Designing a nanobody against a bacterial Hpt domain

The starting design is a nanobody of 116 residues that sits against the helices of a bacterial Hpt domain-containing protein. Every structure and outcome here is computed by a model, and none has been tested experimentally.

Target sequence: MPRVTIDPDLADLVPGYLGNRRADVDRIGAALAVSDFATVRRLGHSMKGTGGGYGFDEITRLGGGIEDAALVTDADTVRALNSELAHYLAVVEVDYGAASVFPDRPS

Starting nanobody: EVQLQASGGGLVQAGGSLRLSCAASRSLSSFQSFGWYRQAPGKQRELVASIFIGDYIDYPDSVKGRFAISRDNAENTVYLQMNSLKPEDTAVYYCNTEDRSDREFWGQGTQVTVSS

The predicted pose of the binder on its target:
């Protein structure tokens, strides 16, 4: 199971962030159905940039791939990555790192 | 509601420079991303620069090395420095932002015209 350690200061935002990414899976599917690659590209770009900021490097990877595939109108690749995104969002486990980080407490 | 005011466009000769500004009506810390987009007549709007939380910055290959996005938190303003401008950069430029609930806000466009 993918496990992500997130800055505890972001704890209040993470459930909403992930919920929005689950909605994006549906939005990407709907956009593909009408060949709206501009929307797919925008959603992929946002995932690419925000994923790392919250600590979800896999969302960044998948978002970047979706953006790149949308730029060349590769619907099959978008669908494959969108399915991988849906799976990741279903199984990812979030740990909000110890507020007390004391491997070698420098204080 | 968020208001964005884009400015700084104009006419410039090829090889020249311009700096666009996008002033936000709220603190920049309330947003998760800022972007600059452009749209030439008859073309789709395209991204030209993004800056995200944590100052992650991204550019498409067509402008990389020529354009630089930055922000000034004290002035609530995001900038796009455009150097080595080409006629192909002629477009209306728009800034946008996303808040932390993924709501998008768009500024009015500012025209950039690069003559050969």
């Amino acid at each position: 199971m993918p496990r992500v350690t997130i800055d505890p200061d972001l704890a209040d935002l993470v459930p909403g962030y992930l919920g929005n990414r689950r909605a994006d899976v549906d939005r990407i599917g709907a956009a593909l159905a009408v060949s709206d690659f501009a929307t797919v590209r925008r959603l992929g770009h946002s995932m690419k940039g925000t994923g790392g900021g919250y600590g979800f490097d896999e969302i960044t990877r998948l978002g970047g791939g979706i953006e790149d595939a949308a730029l060349v109108t590769d619907a099959d690749t978008v669908r494959a990555l969108n399915s991988e995104l849906a799976h990741y969002l279903a199984v990812v486990e979030v740990d909000y790192g110890a507020a007390s980080v004391f491997p070698d407490r420098p204080s | 509601e968020v208001q964005l005011q884009a400015s700084g466009g104009g006419l410039v000769q090829a090889g020249g420079s311009l700096r666009l500004s996008c002033a936000a009506s709220r603190s920049l810390s309330s947003f998760q991303s800022f972007g600059w987009y452009r749209q030439a007549p008859g073309k789709q709007r395209e991204l030209v620069a993004s800056i995200f939380i944590g100052d992650y910055i991204d550019y498409p290959d067509s402008v990389k090395g020529r354009f630089a996005i930055s922000r000034d938190n004290a002035e609530n303003t995001v900038y796009l420095q455009m150097n080595s401008l080409k006629p192909e950069d002629t477009a209306v430029y728009y800034c946008n932002t996303e808040d932390r609930s993924d709501r998008e806000f768009w500024g009015q466009g500012t025209q950039v015209t690069v003559s050969s």

Numbering is sequential along each chain, with no antibody scheme applied. In the binder's CDR2, Ser50 hydrogen-bonds to the target's His45, while Phe52, Ile53, Tyr56 and Asp58 cover the target from His45 to Tyr54. In CDR3, Glu98 hydrogen-bonds to the target's Ser46, Arg100 rests on Leu13, and Asp102 and Glu104 form salt bridges with Arg21 and Arg42 respectively. Gln32 of CDR1 touches the target's Thr50, and framework Leu47 touches His45.

Each trial makes substitutions in the binder and is compared with the template, the best design up to that point.

What do D58Y and R100H do to the starting design? Asp58 lies against the target's His45 and pairs with Lys48, but is also near the negative Glu67. Arg100 rests on the target's Leu13. The variant is predicted to bind better and becomes the template. Tyr58 and His100 keep the contacts with His45 and Leu13, although the binder's Phe52 loses touch with His45. Relief of the repulsion from Glu67 may outweigh the lost salt bridge, but either substitution could account for the gain.

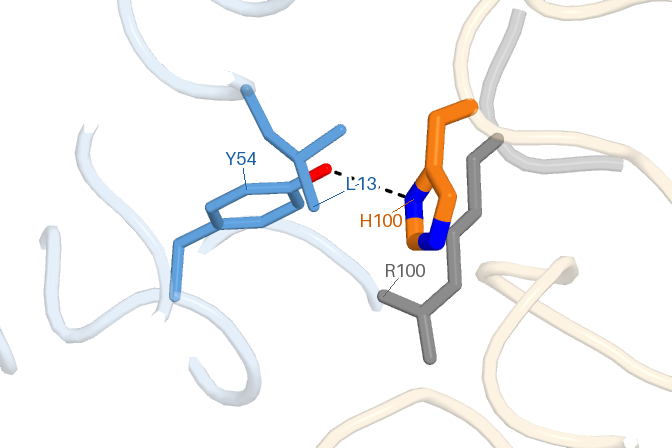
R100H beside the target's Leu13 and Tyr54, with the old side chain gray, the new one orange and target residues blue. Throughout, dashed lines are the polar contacts of just the one model drawn; the text counts only contacts that most of the models share.

How does the template respond to Q32Y with S101Q? Gln32 leans on the target's Thr50, and Ser101 only grazes its Asn20. The variant ranks far lower, and the model cannot place it reliably on the target. Both new side chains are larger, so crowding is possible, but there are no dependable contacts to check this against.

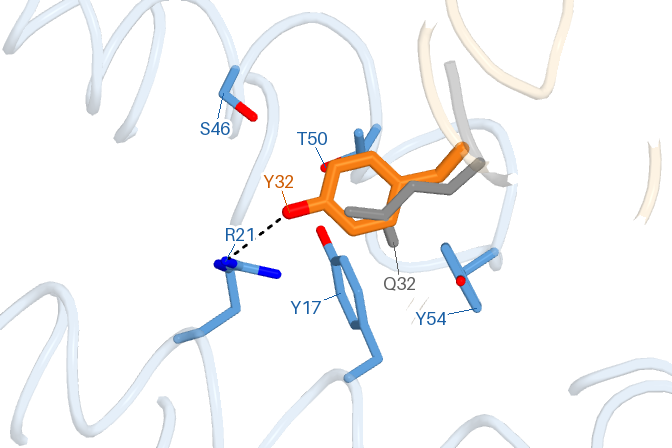
Q32Y with the target's Tyr17, Thr50 and Tyr54.

What about F52L and D102N? Phe52 covers the target's Gly49 and Thr50. Asp102 touches the target's Asn20 and pairs with Arg21, with the like-charged Asp24 nearby. Together they are predicted to be strongly deleterious, leaving the binding mode uncertain. Leucine lacks a flat ring to lay over glycine, and asparagine cannot form a salt bridge, so either loss could matter.

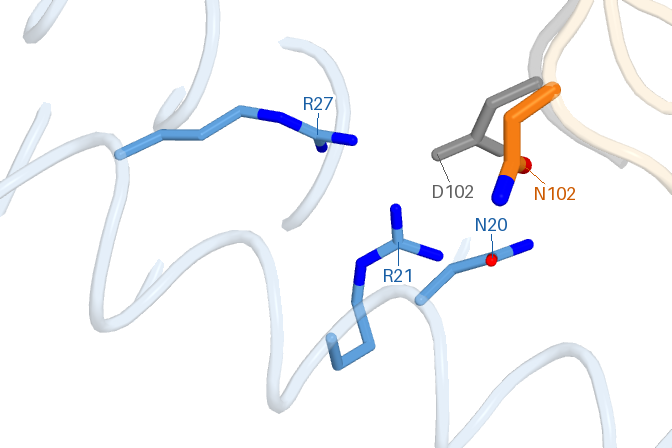
D102N, with the variant laid onto the earlier design's pose, near the target's Asn20, Arg21 and Arg27.

What happens with S50L and S101D? These serines make only marginal contact, Ser50 now just brushing the target's His45 and Ser101 its Asn20. The design is predicted to bind far worse and has no trustworthy placement. Leucine may suit the polar His45 poorly, or a new acid beside the binder's Asp102 may disturb the loop.

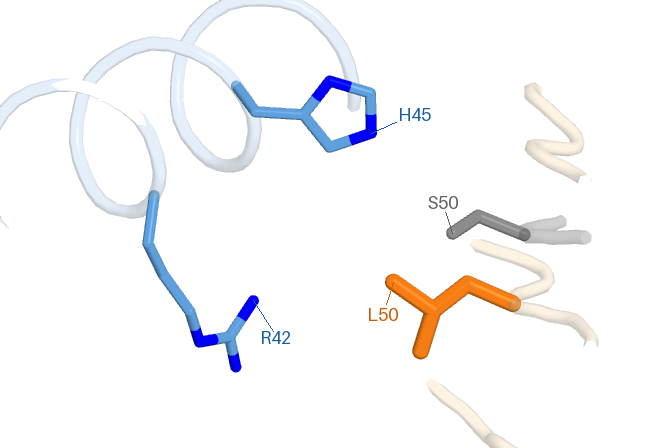
S50L near the target's Arg42 and His45.

How does CDR3 take H100W and D102T? His100 lies on the target's Leu13, and Asp102 holds the salt bridge to its Arg21. This variant ranks lower, and its position on the target is unresolved. Threonine gives up the charge and tryptophan needs more room than histidine, both plausible costs.

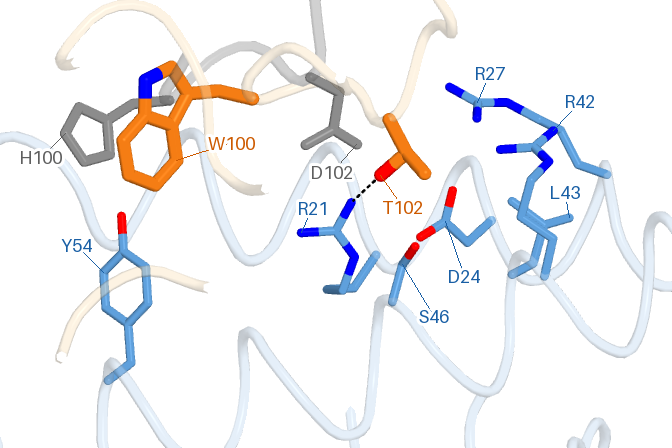
H100W and D102T with target residues including Arg21, Asp24, Ser46 and Tyr54.

What follows from S50A with I53Y? Ser50 is at the edge of contact with the target's His45, while Ile53 fits against its Gly53 and Tyr54. The pair is predicted to be very harmful, and no clear binding mode emerges. Alanine removes a potential hydrogen-bonding group, and tyrosine may be too long for the space isoleucine fills.

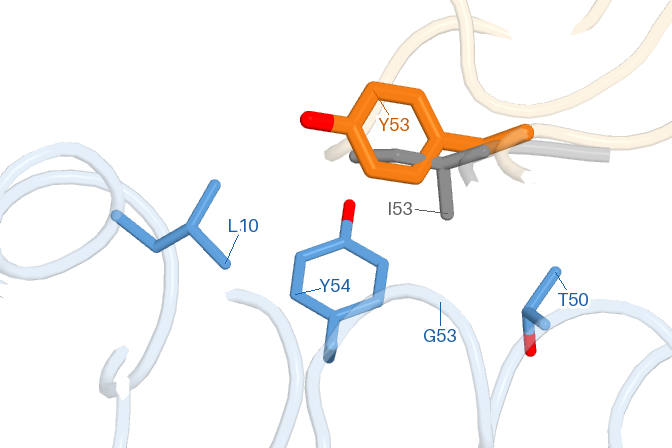
I53Y among the target's Leu10, Thr50, Gly53 and Tyr54.

Where do Y56Q and H100G leave the design? Tyr56 lies over the target's Gly49, and His100 over its Leu13. The variant falls far below the template in rank, with no dependable fit to the target. Both substitutions remove a ring, which probably costs packing surface, and glycine may also loosen CDR3.

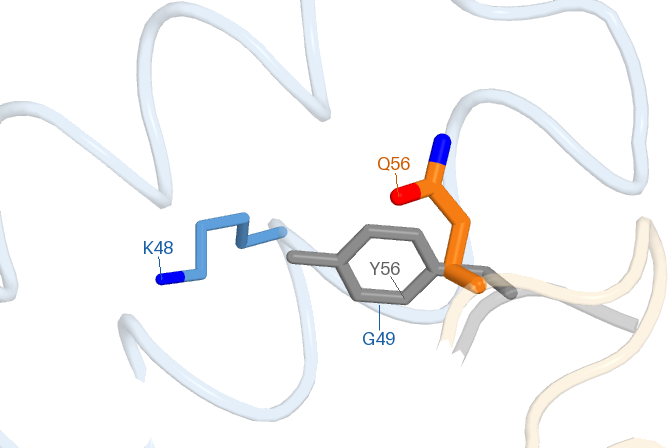
Y56Q beside the target's Lys48 and Gly49.

What is the effect of F52N and Y56S in CDR2? Phe52 and Tyr56 both contact the target's Gly49, and Phe52 also reaches Thr50. The design is predicted to bind much worse, and the model finds no convincing arrangement for it. Glycine leaves a helix's backbone exposed, and small polar side chains probably cover that flat patch less well than aromatic rings.

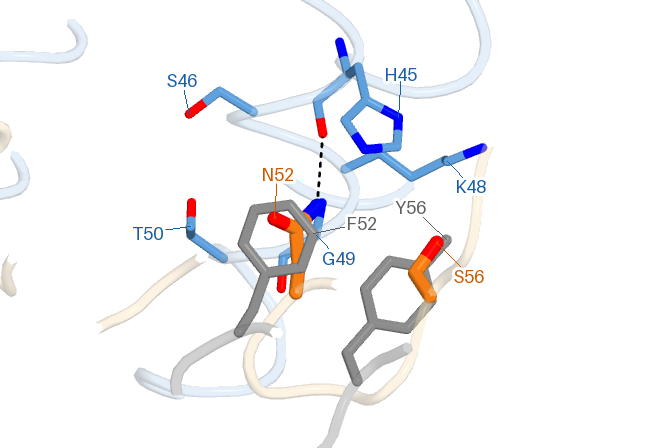
F52N and Y56S facing the target's His45, Lys48, Gly49 and Thr50.

How does F52L fare alongside D102Q? Phe52 sits on the target's Gly49 and Thr50, and Asp102 meets its Asn20 and Arg21. This combination is predicted to be strongly deleterious, again without a reliable placement. Glutamine is longer than asparagine but equally uncharged. Since F52L is present with both amides, the cost of neutralizing position 102 remains unknown.

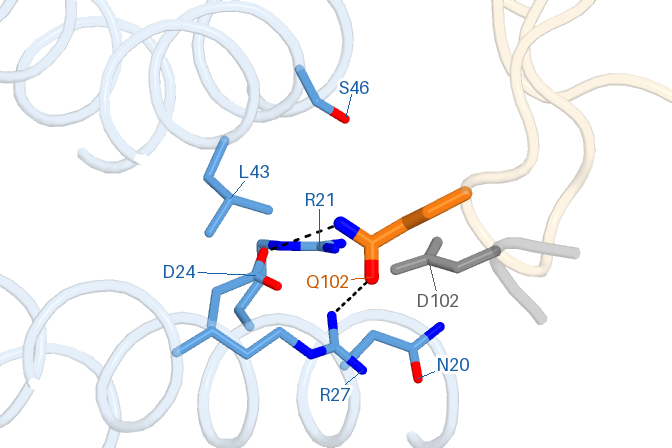
D102Q with the target's Asn20, Arg21, Asp24 and Arg27.

What comes of S50D and D102E? Ser50 hardly reaches the target's His45, and Asp102 pairs with its Arg21 while lying close to Asp24. The variant is predicted to bind far better and becomes the template. Asp50 hydrogen-bonds to His45, and Glu102 keeps the Asn20 contact and the Arg21 salt bridge without the close approach to Asp24. The binder's Gln32 gains packing and a hydrogen bond with the target's Tyr54, and its Tyr56 bonds to Lys48, while Leu47 leaves His45. A carboxylate is a good partner for histidine, and glutamate's extra reach may ease the pairing with arginine, though their shares of the gain cannot be separated.

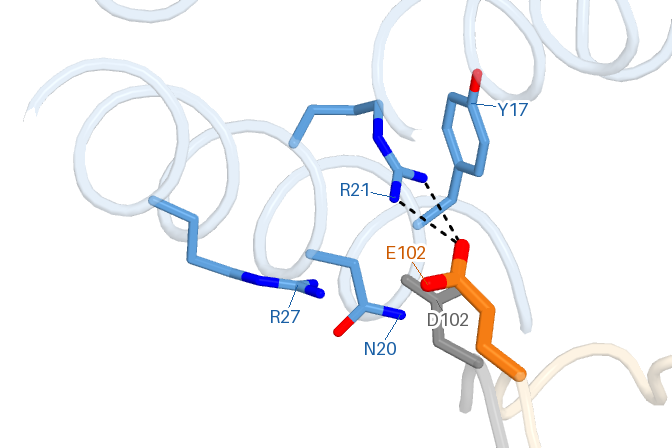
D102E near the target's Tyr17, Asn20, Arg21 and Arg27.

What if Q32D is combined with the reversion D50S? Gln32 touches the target's Thr50 and Tyr54 and hydrogen-bonds to the latter, while Asp50 bonds to His45. The result ranks far lower. Asp32 holds on to Tyr54 but loses Thr50, and Ser50 scarcely meets His45. The binder's Tyr56 and His100 lose hydrogen bonds to the target's Lys48 and Tyr54, and Glu102 comes close to Asp24. These losses probably outweigh Leu47's return to His45 and a new bond from the His100 backbone to Asn20.

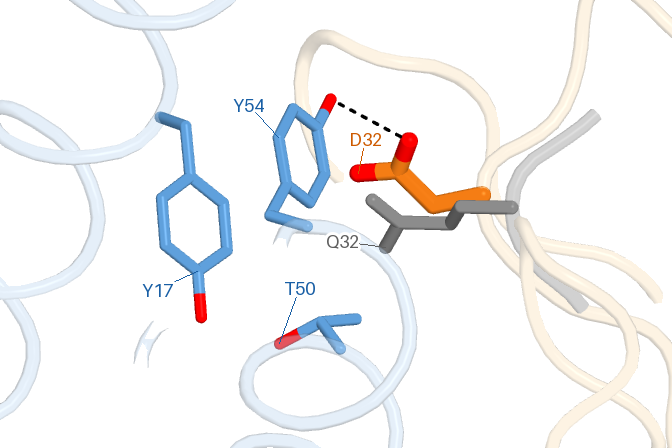
Q32D with the target's Tyr17, Thr50 and Tyr54.

How do F52Q and G54E affect the template? Here Phe52 spans the target's His45, Gly49 and Thr50, and the binder's Gly54 just skims the target's Gly53. They are predicted to be very harmful, and the complex has no well-defined arrangement. Losing the ring is one likely cause, and an acid at position 54 might also be repelled by the target's Asp7.

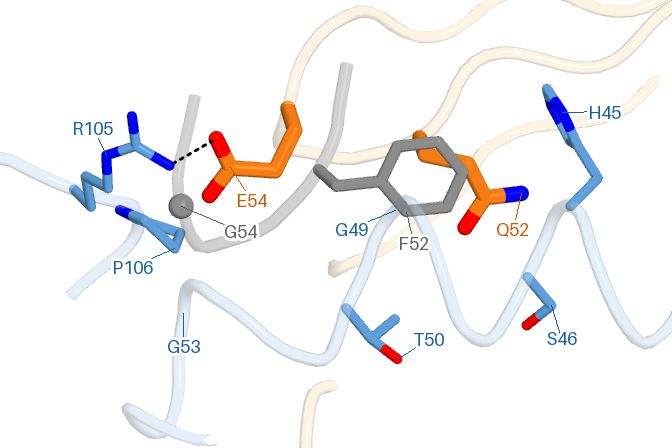
F52Q and G54E with target residues including His45, Gly49, Thr50 and Gly53.

What about Q32M together with G54S? Gln32 rests on the target's Thr50 and Tyr54, with a hydrogen bond to the tyrosine, and Gly54 has only a faint contact with the target's Gly53. The variant is predicted to bind far worse. Met32 keeps the packing but loses the hydrogen bond, while Ser54 gains one to the backbone of the target's Gly49. That exchange does little to explain so large a drop.

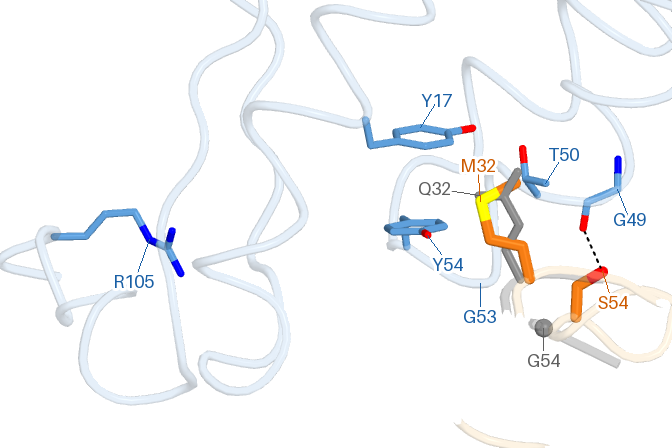
Q32M and G54S near the target's Gly49, Thr50, Gly53 and Tyr54.

What does D50S do when paired with E102G? Asp50 hydrogen-bonds to the target's His45, and Glu102 engages its Asn20 and Arg21. The design ranks much lower. Ser50 does bond to His45 this time, but Gly102 has no lasting contact and the nanobody shifts. The binder's Gln32 leaves the target's Tyr54 and Tyr56 loses its bond to Lys48, while Leu47, Tyr56 and Glu98 pick up His45, Gly52 and Ser46 respectively. The two acids may help hold the binder in register.

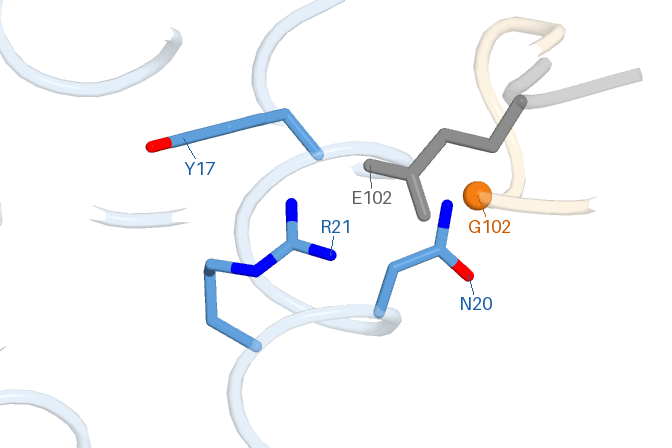
E102G beside the target's Tyr17, Asn20 and Arg21.

How do H100P and E104L turn out? His100 touches the target's Leu13 and hydrogen-bonds to its Tyr54, whereas Glu104 has no consistent partner in this template. The substitutions are predicted to be highly deleterious. Pro100 still meets Leu13 but cannot bond to Tyr54, and Leu104 makes no stable contact either. Proline's constraint on the backbone may distort CDR3, although an indirect effect of the leucine cannot be excluded.

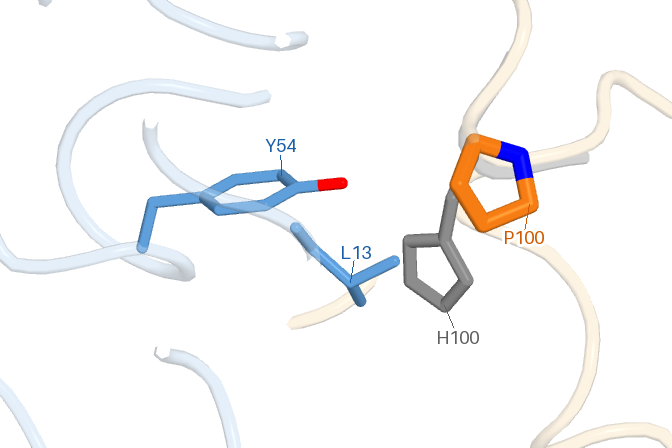
H100P with the target's Leu13 and Tyr54.

What is the result of F52Y with G54K? Phe52 lies across the target's His45, Gly49 and Thr50, and Gly54 is only just within reach of the target's Gly53. The pair is predicted to be beneficial and is carried forward in a new template. Tyr52 stays on Gly49 and Thr50, though not His45. Lys54 lies along the target's Leu10 and Gly53 and forms a salt bridge with Asp7. The binder's Leu47, Ile53 and Tyr56 gain contacts with His45, Leu10 and Gly52 respectively, while Gln32 loses Tyr54 and Tyr56 loses its bond to Lys48. Lysine's long stem and positive tip appear to suit this greasy patch edged by an acid, but the tyrosine may contribute too.

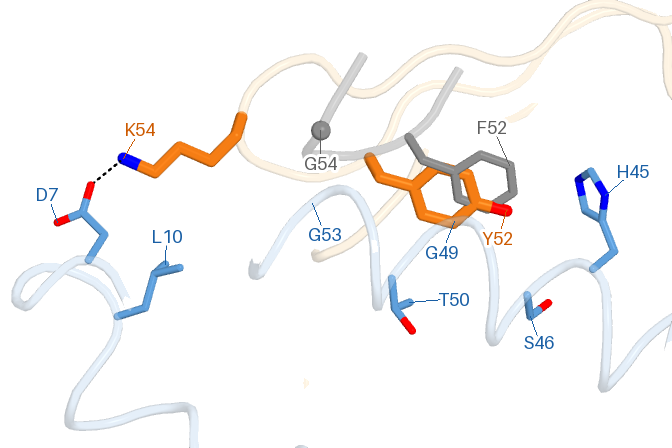
F52Y and G54K with target residues including Asp7, Leu10, Gly49, Thr50 and Gly53.

What happens with I53P and Y56N? Ile53 nestles among the target's Leu10, Gly53 and Tyr54, and Tyr56 covers its Gly49 and Gly52. The variant is predicted to bind much worse. Pro53 retains only Gly53, and Asn56 trades the ring's packing for a hydrogen bond to the Gly49 backbone. The binder's Lys54 also stops packing against the target's Asp7, though Gln32 gains contact with Thr50. The new contacts probably cannot make up for the lost nonpolar surface.

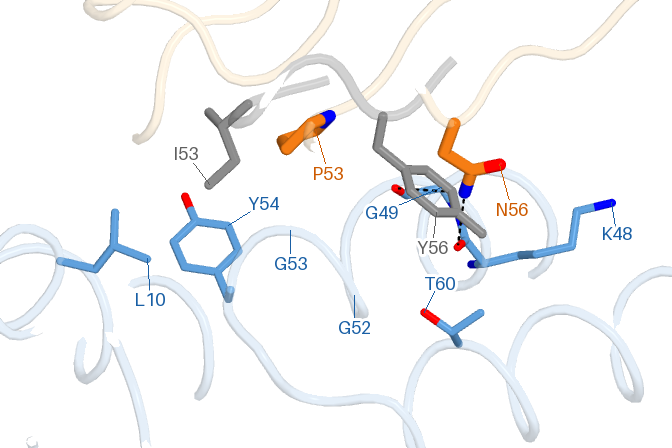
I53P and Y56N near the target's Leu10, Gly49, Gly52, Gly53 and Tyr54.

How does the template take Y52K and I53V? Tyr52 lies on the target's Gly49 and Thr50, and Ile53 on its Leu10, Gly53 and Tyr54. This design ranks far lower and cannot be positioned with any certainty. A flexible, charged chain is probably a poor replacement for the ring, and the shorter valine may leave a gap.

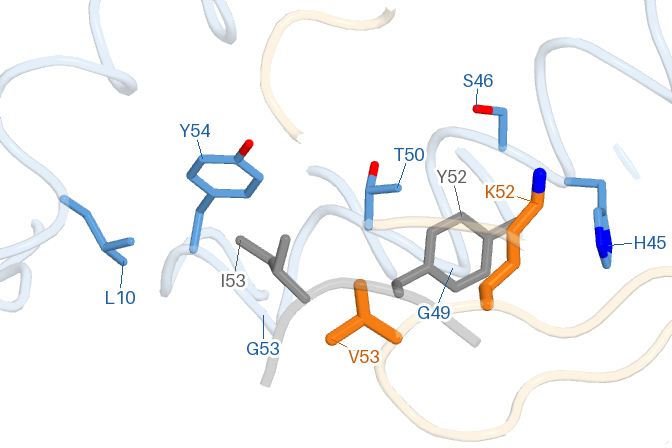
Y52K and I53V with the target's Leu10, Gly49, Thr50, Gly53 and Tyr54.

What do Y52R and Y56F bring? Both tyrosines contact the target's Gly49, with Tyr52 extending to Thr50 and Tyr56 to Gly52. The combination is predicted to be very harmful, and its binding mode is undetermined. Phenylalanine keeps the ring at 56, so suspicion falls on the arginine, in line with the other nonaromatic residues tried at 52. The missing hydroxyl at 56 could still matter.

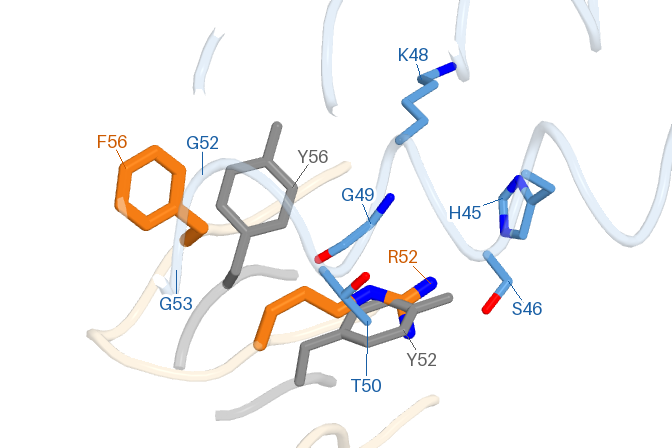
Y52R and Y56F facing the target's His45, Lys48, Gly49, Thr50 and Gly52.

The best design overall is the template produced by F52Y and G54K, which also carries S50D, D58Y, R100H and D102E. It ranks far higher than the starting nanobody, and its interface is modelled with confidence.

Final nanobody: EVQLQASGGGLVQAGGSLRLSCAASRSLSSFQSFGWYRQAPGKQRELVADIYIKDYIYYPDSVKGRFAISRDNAENTVYLQMNSLKPEDTAVYYCNTEDHSEREFWGQGTQVTVSS

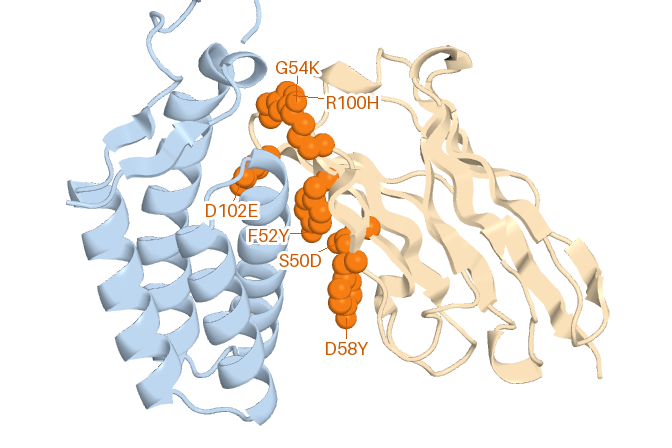
The whole final complex, with the target pale blue, the binder pale orange and the side chains that differ from the start as orange spheres.

For this target, the predictions favor a CDR2 that covers the glycine-rich helical surface. That means aromatic rings at binder positions 52 and 56 over the target's Gly49, Thr50 and Gly52, isoleucine at 53 against Leu10, Gly53 and Tyr54, and a long, positive side chain at 54 reaching Asp7. Around the target's His45, they favor aspartate at 50 for a hydrogen bond, with Leu47 and Tyr58 packed alongside. In CDR3, they favor histidine at 100 on the target's Leu13, its backbone bonding to Asn20, and glutamate at 102 bonding to Asn20 and pairing with Arg21, even though Asp24 is close again in the final design.

The predictions disfavor designs that remove the rings at 52 or 56, drop the acids at 50 or 102, put proline at 53 or 100, or replace Gln32. Because every trial changes two positions, these preferences are inferences from pairs, and no single substitution is shown to be decisive.